User: How does this starting minibinder sit on its target, a Paracoccus metalloregulator of the ArsR/SmtB transcription factor family?

Target: MSGSEGIARFSLGALLFGRMSPAGLDIPTAQADPAARSAAIEEAANIFKTLGHEGRLLILCHLAQGERSVGELEGMLDARQSAVSQQLARLRIEGLVTARRDGKTIYYSLRDPRIGELLMCYARIFGNSQDRPA

Starting design: PTPLERRRTRNVAFGGLWAKRFETRLEAGDIEGLEDEIRRHLRNVDGNIREDPSEDYKEVRRKARRVLRRL

In silico complex, binder last:
Amino acid sequence: MSGSEGIARFSLGALLFGRMSPAGLDIPTAQADPAARSAAIEEAANIFKTLGHEGRLLILCHLAQGERSVGELEGMLDARQSAVSQQLARLRIEGLVTARRDGKTIYYSLRDPRIGELLMCYARIFGNSQDRPA
Amino acid sequence: PTPLERRRTRNVAFGGLWAKRFETRLEAGDIEGLEDEIRRHLRNVDGNIREDPSEDYKEVRRKARRVLRRL
């Protein structure tokens, strides 16, 4: 914990994208300094905190499949525009999505495609559609 | 929204994500066990369609079938 070894050996990316193996407790990021490792853990914690909301989680699931307008997300989520727009604004401030304007329409996409990989990992582990009520 | 509508919304979002995962695996050449996984997913989606005939579920099915045909 002196900031040199234990925690810094586990990057979120290595864990979430299948780079960890039994021997992979030796993290591939051999050049990580203590400050960079601490920042990476804080970023991961913030990402998980942000994902802990059903509406934001579902929005990110759709954005992981491709770019979407607000209107498309409203239809996909059967949700009011204000609710979807509020969650998108929070996701944008938190750096998880980006927006582009095309004429009168604003399109959203994942800013970091690794968020999509995180959601796919979740879907593989827990998101089995075995008809359980949510 | 009703409990049924909430379940559909959730299942459709994740069903689409599953199809995207299958597509990504196919494009990367990571095909071990992929066909069996897609067929298992399709059985679940077909069950959802029987219980709740919705165009949203049928679209989820189409996406997964498209990947299966490319195998």

Advisor: All structures and outcomes here are computed, with no affinity measured. The binder leans on its first helix. Its Phe14 rests against the target's Leu57, Cys61 and Tyr122, while its Leu17, Trp18, Lys20 and Arg21 line the target's helical stretch from Leu119 to Arg124.

User: What happens with binder phenylalanine 14 to methionine, given those three neighbours?

Advisor: Computed binding goes down. Methionine keeps the target's Tyr122 but trades Leu57 and Cys61 for Ala123 and Gln130. A flexible chain probably fills this hydrophobic site less well than a ring.

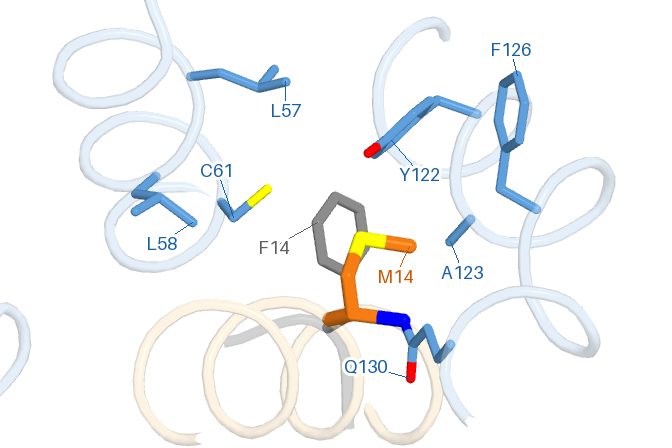
Phenylalanine 14 to methionine near target Leu57, Cys61 and Tyr122, with the old side chain gray, the new orange and target residues blue. Only one of the repeated predictions is pictured each time, with dashes for its possible hydrogen bonds; the text counts only contacts that most of the models share.

User: And histidine 41 to phenylalanine, on the second helix, where histidine makes no lasting target contact?

Advisor: Computed binding holds level. Phenylalanine finds no steady partner either.

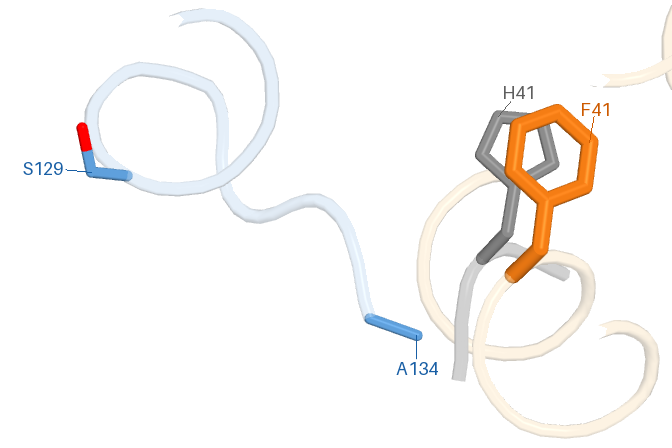
Histidine 41 to phenylalanine, with target Ser129 and Ala134.

User: Binder Arg21 touches the target's Met120 and Arg124. What about arginine 21 to tyrosine?

Advisor: Computed binding goes up, making this the best design so far. The binder shifts, and tyrosine lies against the target's Ala123 and Arg124. Replacing a positive charge beside Arg124 with a neutral ring likely relieves repulsion.

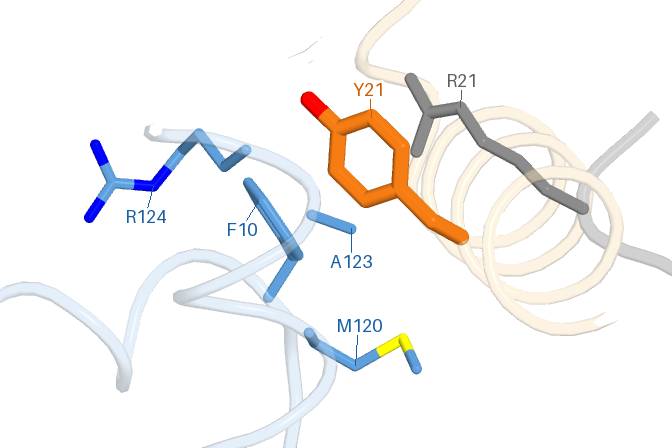
Arginine 21 to tyrosine, with target Met120, Ala123 and Arg124.

User: With Tyr21 kept, what does arginine 40 to asparagine do? That second-helix arginine meets the target's Asn128.

Advisor: There is no real change in computed binding. The pose moves and the contact disappears, suggesting it contributes little.

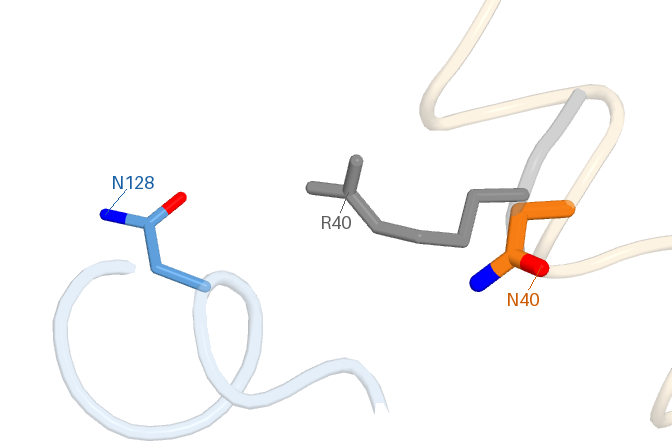
Arginine 40 to asparagine, with target Asn128.

User: How about leucine 17 to valine, where leucine touches the target's Leu119?

Advisor: This mutation sends computed binding down. Valine touches the target's Cys61 and Leu119, but binder Ala13 loses target Leu58. The shorter, branched side chain may fit less snugly and suit a helix less.

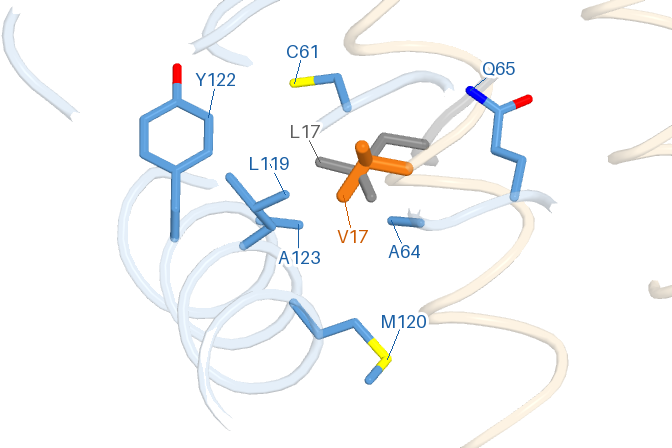
Leucine 17 to valine, with target Cys61, Leu119 and Met120.

User: Binder Arg7 touches Ala134 at the target's tip. What of arginine 7 to tryptophan?

Advisor: Computed binding goes down sharply. Tryptophan lies along target Asp131 to Pro133, hydrogen bonding to the Asp131 backbone. The pose shifts, and binder Ala13 and Lys63 lose target Leu58 and Gln65. Gripping the tail may pull the binder from a better seat.

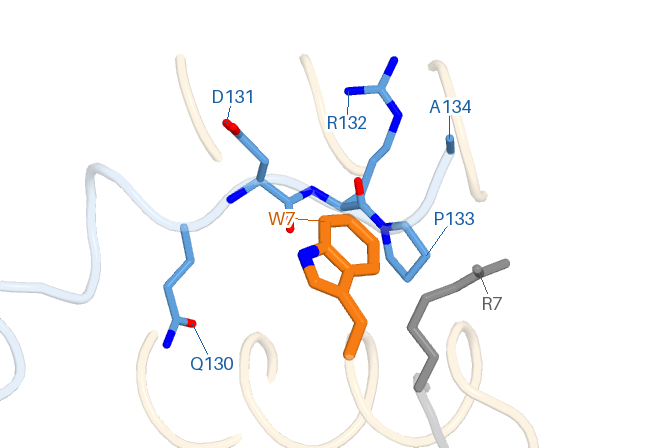
Arginine 7 to tryptophan, with target Asp131, Arg132 and Pro133.

User: And tryptophan 18 to phenylalanine, where tryptophan rests on the target's Ala123 and Gly127?

Advisor: Up goes computed binding, and Phe18 joins Tyr21 in the best design so far. The pose shifts but those partners remain, so contacts alone don't explain it. Perhaps the smaller ring settles more easily against these small residues.

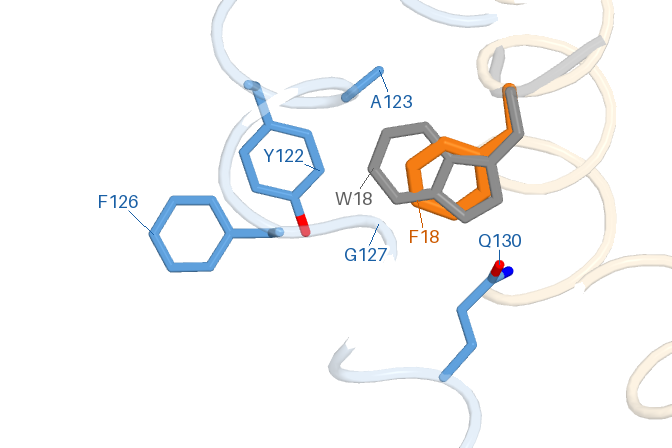
Tryptophan 18 to phenylalanine, with target Ala123, Phe126 and Gly127.

User: Glu37, on the binder's second helix, has no steady target partner. What does glutamate 37 to lysine do?

Advisor: Computed binding stays about the same. Lysine hydrogen bonds to the target's Asn128, apparently to little benefit.

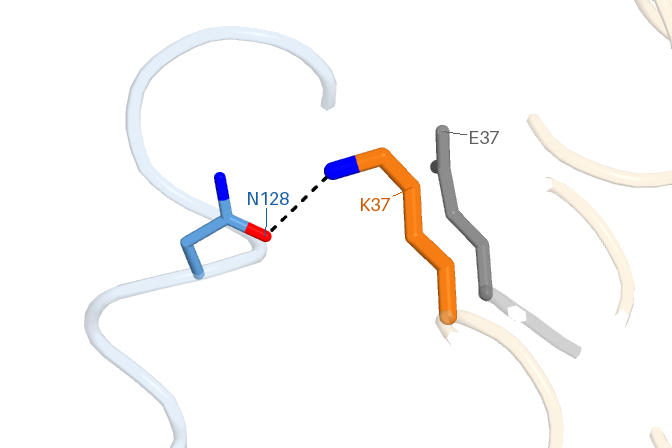
Glutamate 37 to lysine, with target Asn128.

User: Binder Leu17 now touches the target's Leu119 and Met120. What about leucine 17 to arginine?

Advisor: Computed binding goes far down, and no reliable pose emerges. Burying a charge in this hydrophobic patch is probably costly.

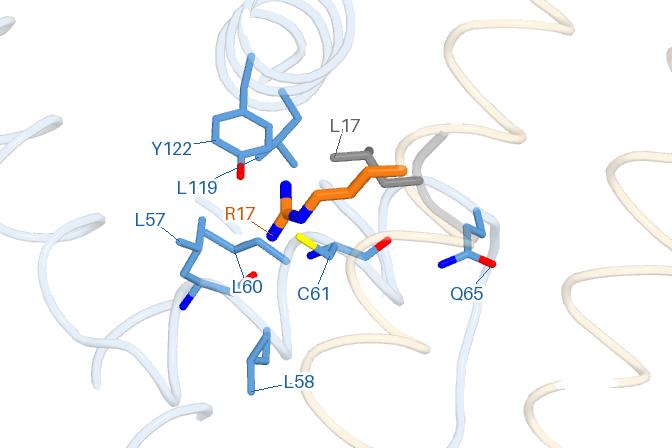
Leucine 17 to arginine, overlaid on the earlier pose, with target Leu57, Cys61 and Leu119.

User: And glutamate 5 to aspartate, where glutamate sits near the target's Asp78?

Advisor: Computed binding hardly moves. Aspartate still sets one negative charge near another, so any repulsion presumably remains.

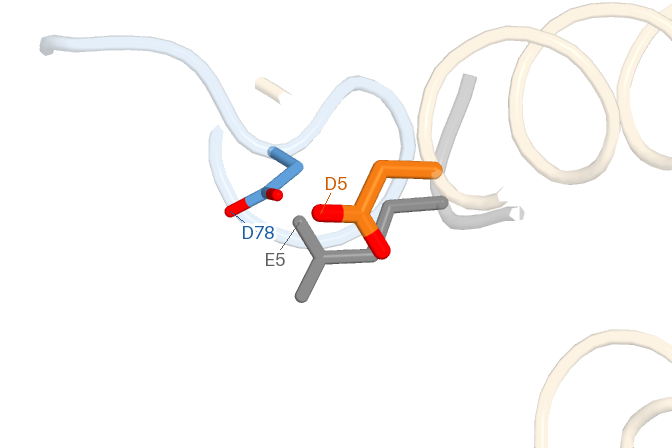
Glutamate 5 to aspartate, with target Asp78.

User: This trial combines lysine 20 to isoleucine, threonine 24 to leucine and arginine 40 to histidine. Lys20 touches the target's Met120, Thr24 grazes it, and Arg40 now forms a salt bridge with target Asp131.

Advisor: Together they drive computed binding steeply down, leaving the pose uncertain. Added hydrophobic bulk near Met120 might disturb the fit, but no mutation can be singled out.

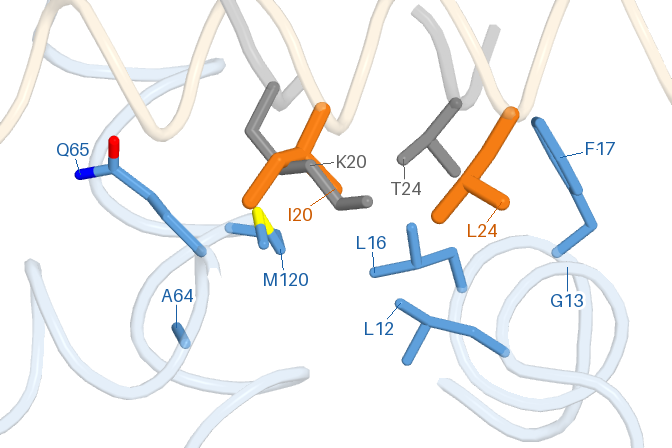
Lysine 20 to isoleucine and threonine 24 to leucine, with target Ala64, Gln65 and Met120.

User: What about threonine 9 to isoleucine, arginine 40 to threonine and histidine 41 to tyrosine? Thr9 touches target Leu77, Arg40 pairs with target Asp131, and His41 has no steady partner.

Advisor: Computed binding is essentially unchanged. Isoleucine keeps Leu77, while Thr40 and Tyr41 only brush the target's Asn128 and Gln130. The salt bridge seems dispensable.

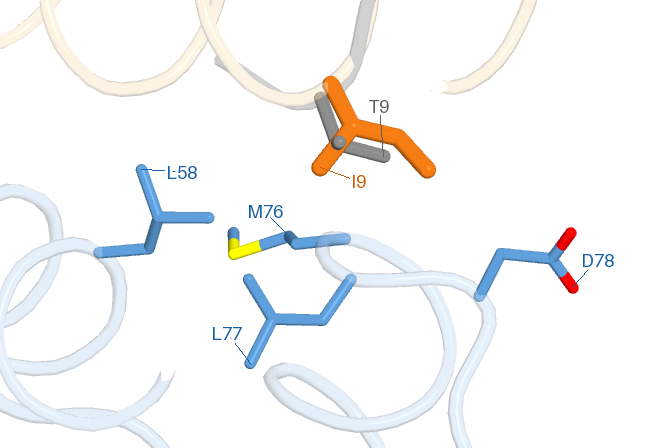
Threonine 9 to isoleucine, with target Met76, Leu77 and Asp78.

User: And phenylalanine 14 to methionine, phenylalanine 18 to tyrosine and arginine 40 to tryptophan? On the target, Phe14 touches Leu57, Leu58, Cys61 and Tyr122, Phe18 touches Ala123 and Gly127, and Arg40 meets Asp131.

Advisor: The combination takes computed binding down. In a shifted pose, Met14 keeps only Tyr122, Tyr18 retains both partners, and Trp40 lies along the target's tail. Methionine is a plausible cause, having lowered computed binding alone, though the others may contribute.

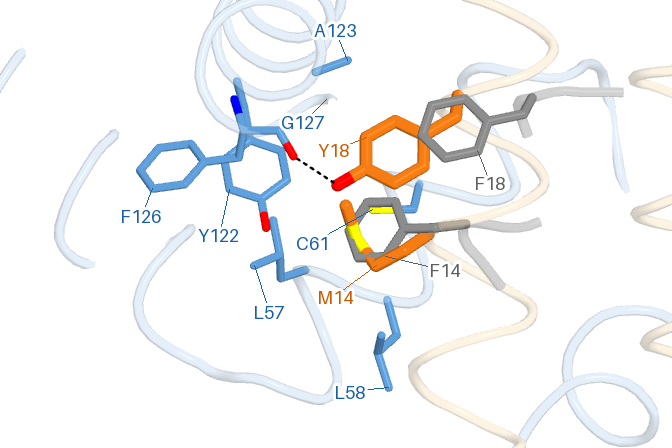
Phenylalanine 14 to methionine and phenylalanine 18 to tyrosine, with target Leu57, Tyr122 and Ala123.

User: From those same contacts, what about phenylalanine 14 to isoleucine, phenylalanine 18 to leucine and arginine 40 to glutamate?

Advisor: Computed binding goes down a long way. The binder shifts: Ile14 touches only the target's Tyr122 and Gly127, Leu18 keeps Ala123 and Gly127, and Glu40 grazes Asn128. Binder Arg10, Ala13 and Tyr21 also lose contacts. Removing both rings may unseat the helix, though glutamate's share is unknown.

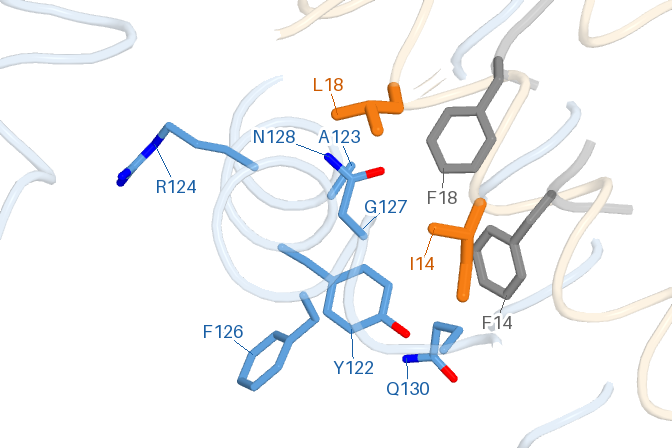
Phenylalanine 14 to isoleucine and phenylalanine 18 to leucine, with target Tyr122, Ala123 and Gly127.

User: How do glutamate 5 to arginine, alanine 19 to valine and glutamate 37 to lysine fare? Glu5 sits near target Asp78, and the others lack steady target contacts.

Advisor: Computed binding goes up, and all three enter the best design so far. Arg5 forms a salt bridge with Asp78, while Val19 and Lys37 have no lasting target partner. Turning repulsion into attraction is the likeliest reason, especially as Lys37 alone changed little, but Arg5 is never tested separately.

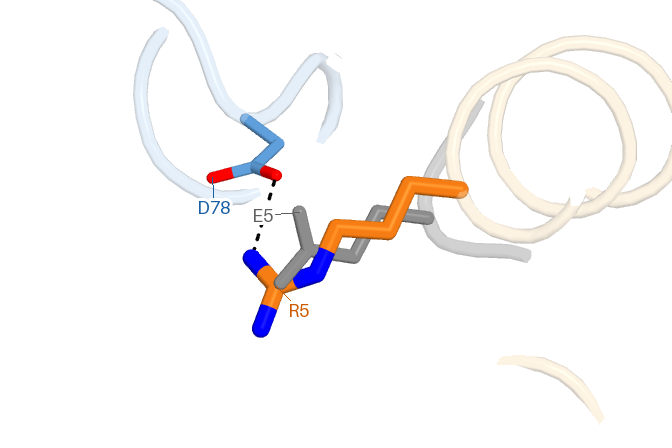
Glutamate 5 to arginine, with target Asp78.

User: What about glycine 15 to leucine, leucine 17 to proline and aspartate 30 to alanine? Only Leu17 steadily touches the target, at Leu119, Met120 and Ala123.

Advisor: A large drop in computed binding follows, with no trustworthy pose. Proline could break the binding helix and remove leucine's packing, although the three effects can't be separated.

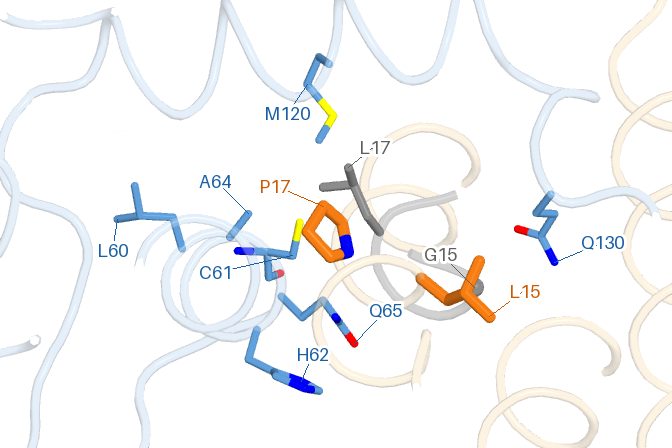
Glycine 15 to leucine and leucine 17 to proline, overlaid on the earlier pose, with target Cys61, Gln65 and Met120.

User: And glycine 29 to proline, in a binder loop without steady target contact?

Advisor: Computed binding goes down heavily, and the binder can't be placed with confidence. Contacts offer no explanation. Glycine may allow a turn between helices that rigid proline cannot make.

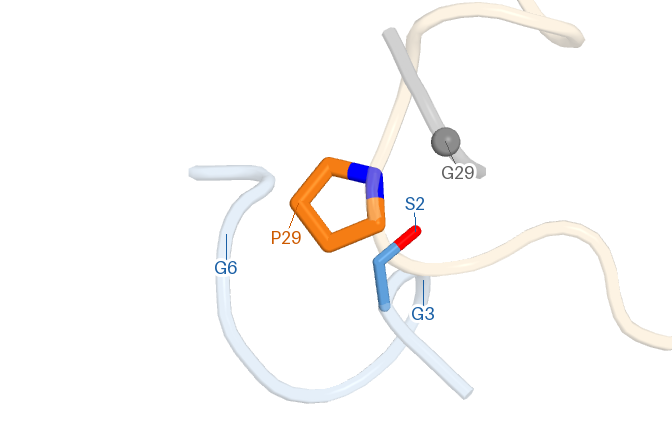
Glycine 29 to proline, overlaid on the earlier pose, with target Ser2, Gly3 and Gly6.

User: Which design is best overall?

Advisor: The one carrying Arg5, Phe18, Val19, Tyr21 and Lys37. Its computed binding is far above the starting design's, and its interface is predicted with confidence.

Final design: PTPLRRRRTRNVAFGGLFVKYFETRLEAGDIEGLEDKIRRHLRNVDGNIREDPSEDYKEVRRKARRVLRRL

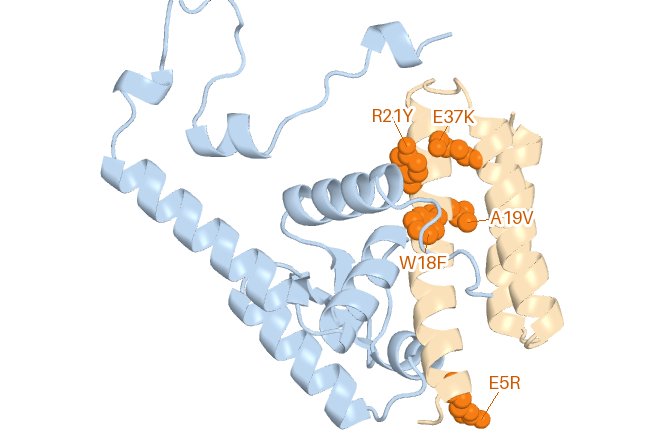
The final complex, with the target pale blue, the binder pale orange and side chains that differ from the start as orange spheres.

User: So what does this target want from a binder?

Advisor: The predictions favor one helix with a hydrophobic face. That means phenylalanine at binder position 14 against target Leu57, Leu58, Cys61 and Tyr122, and leucine at 17 against target Leu119, Met120 and Ala123. They prefer phenylalanine to tryptophan at 18, by target Ala123 and Gly127, and tyrosine to arginine at 21, beside target Arg124. Binder Arg10 pairs with target Glu54, and a positive charge at 5 probably helps opposite target Asp78.

Binder positions 37, 40 and 41 look tolerant but offer little. The predictions argue against losing the ring at 14, shortening or charging 17, adding tryptophan at 7, and putting proline in the binding helix or the loop at 29.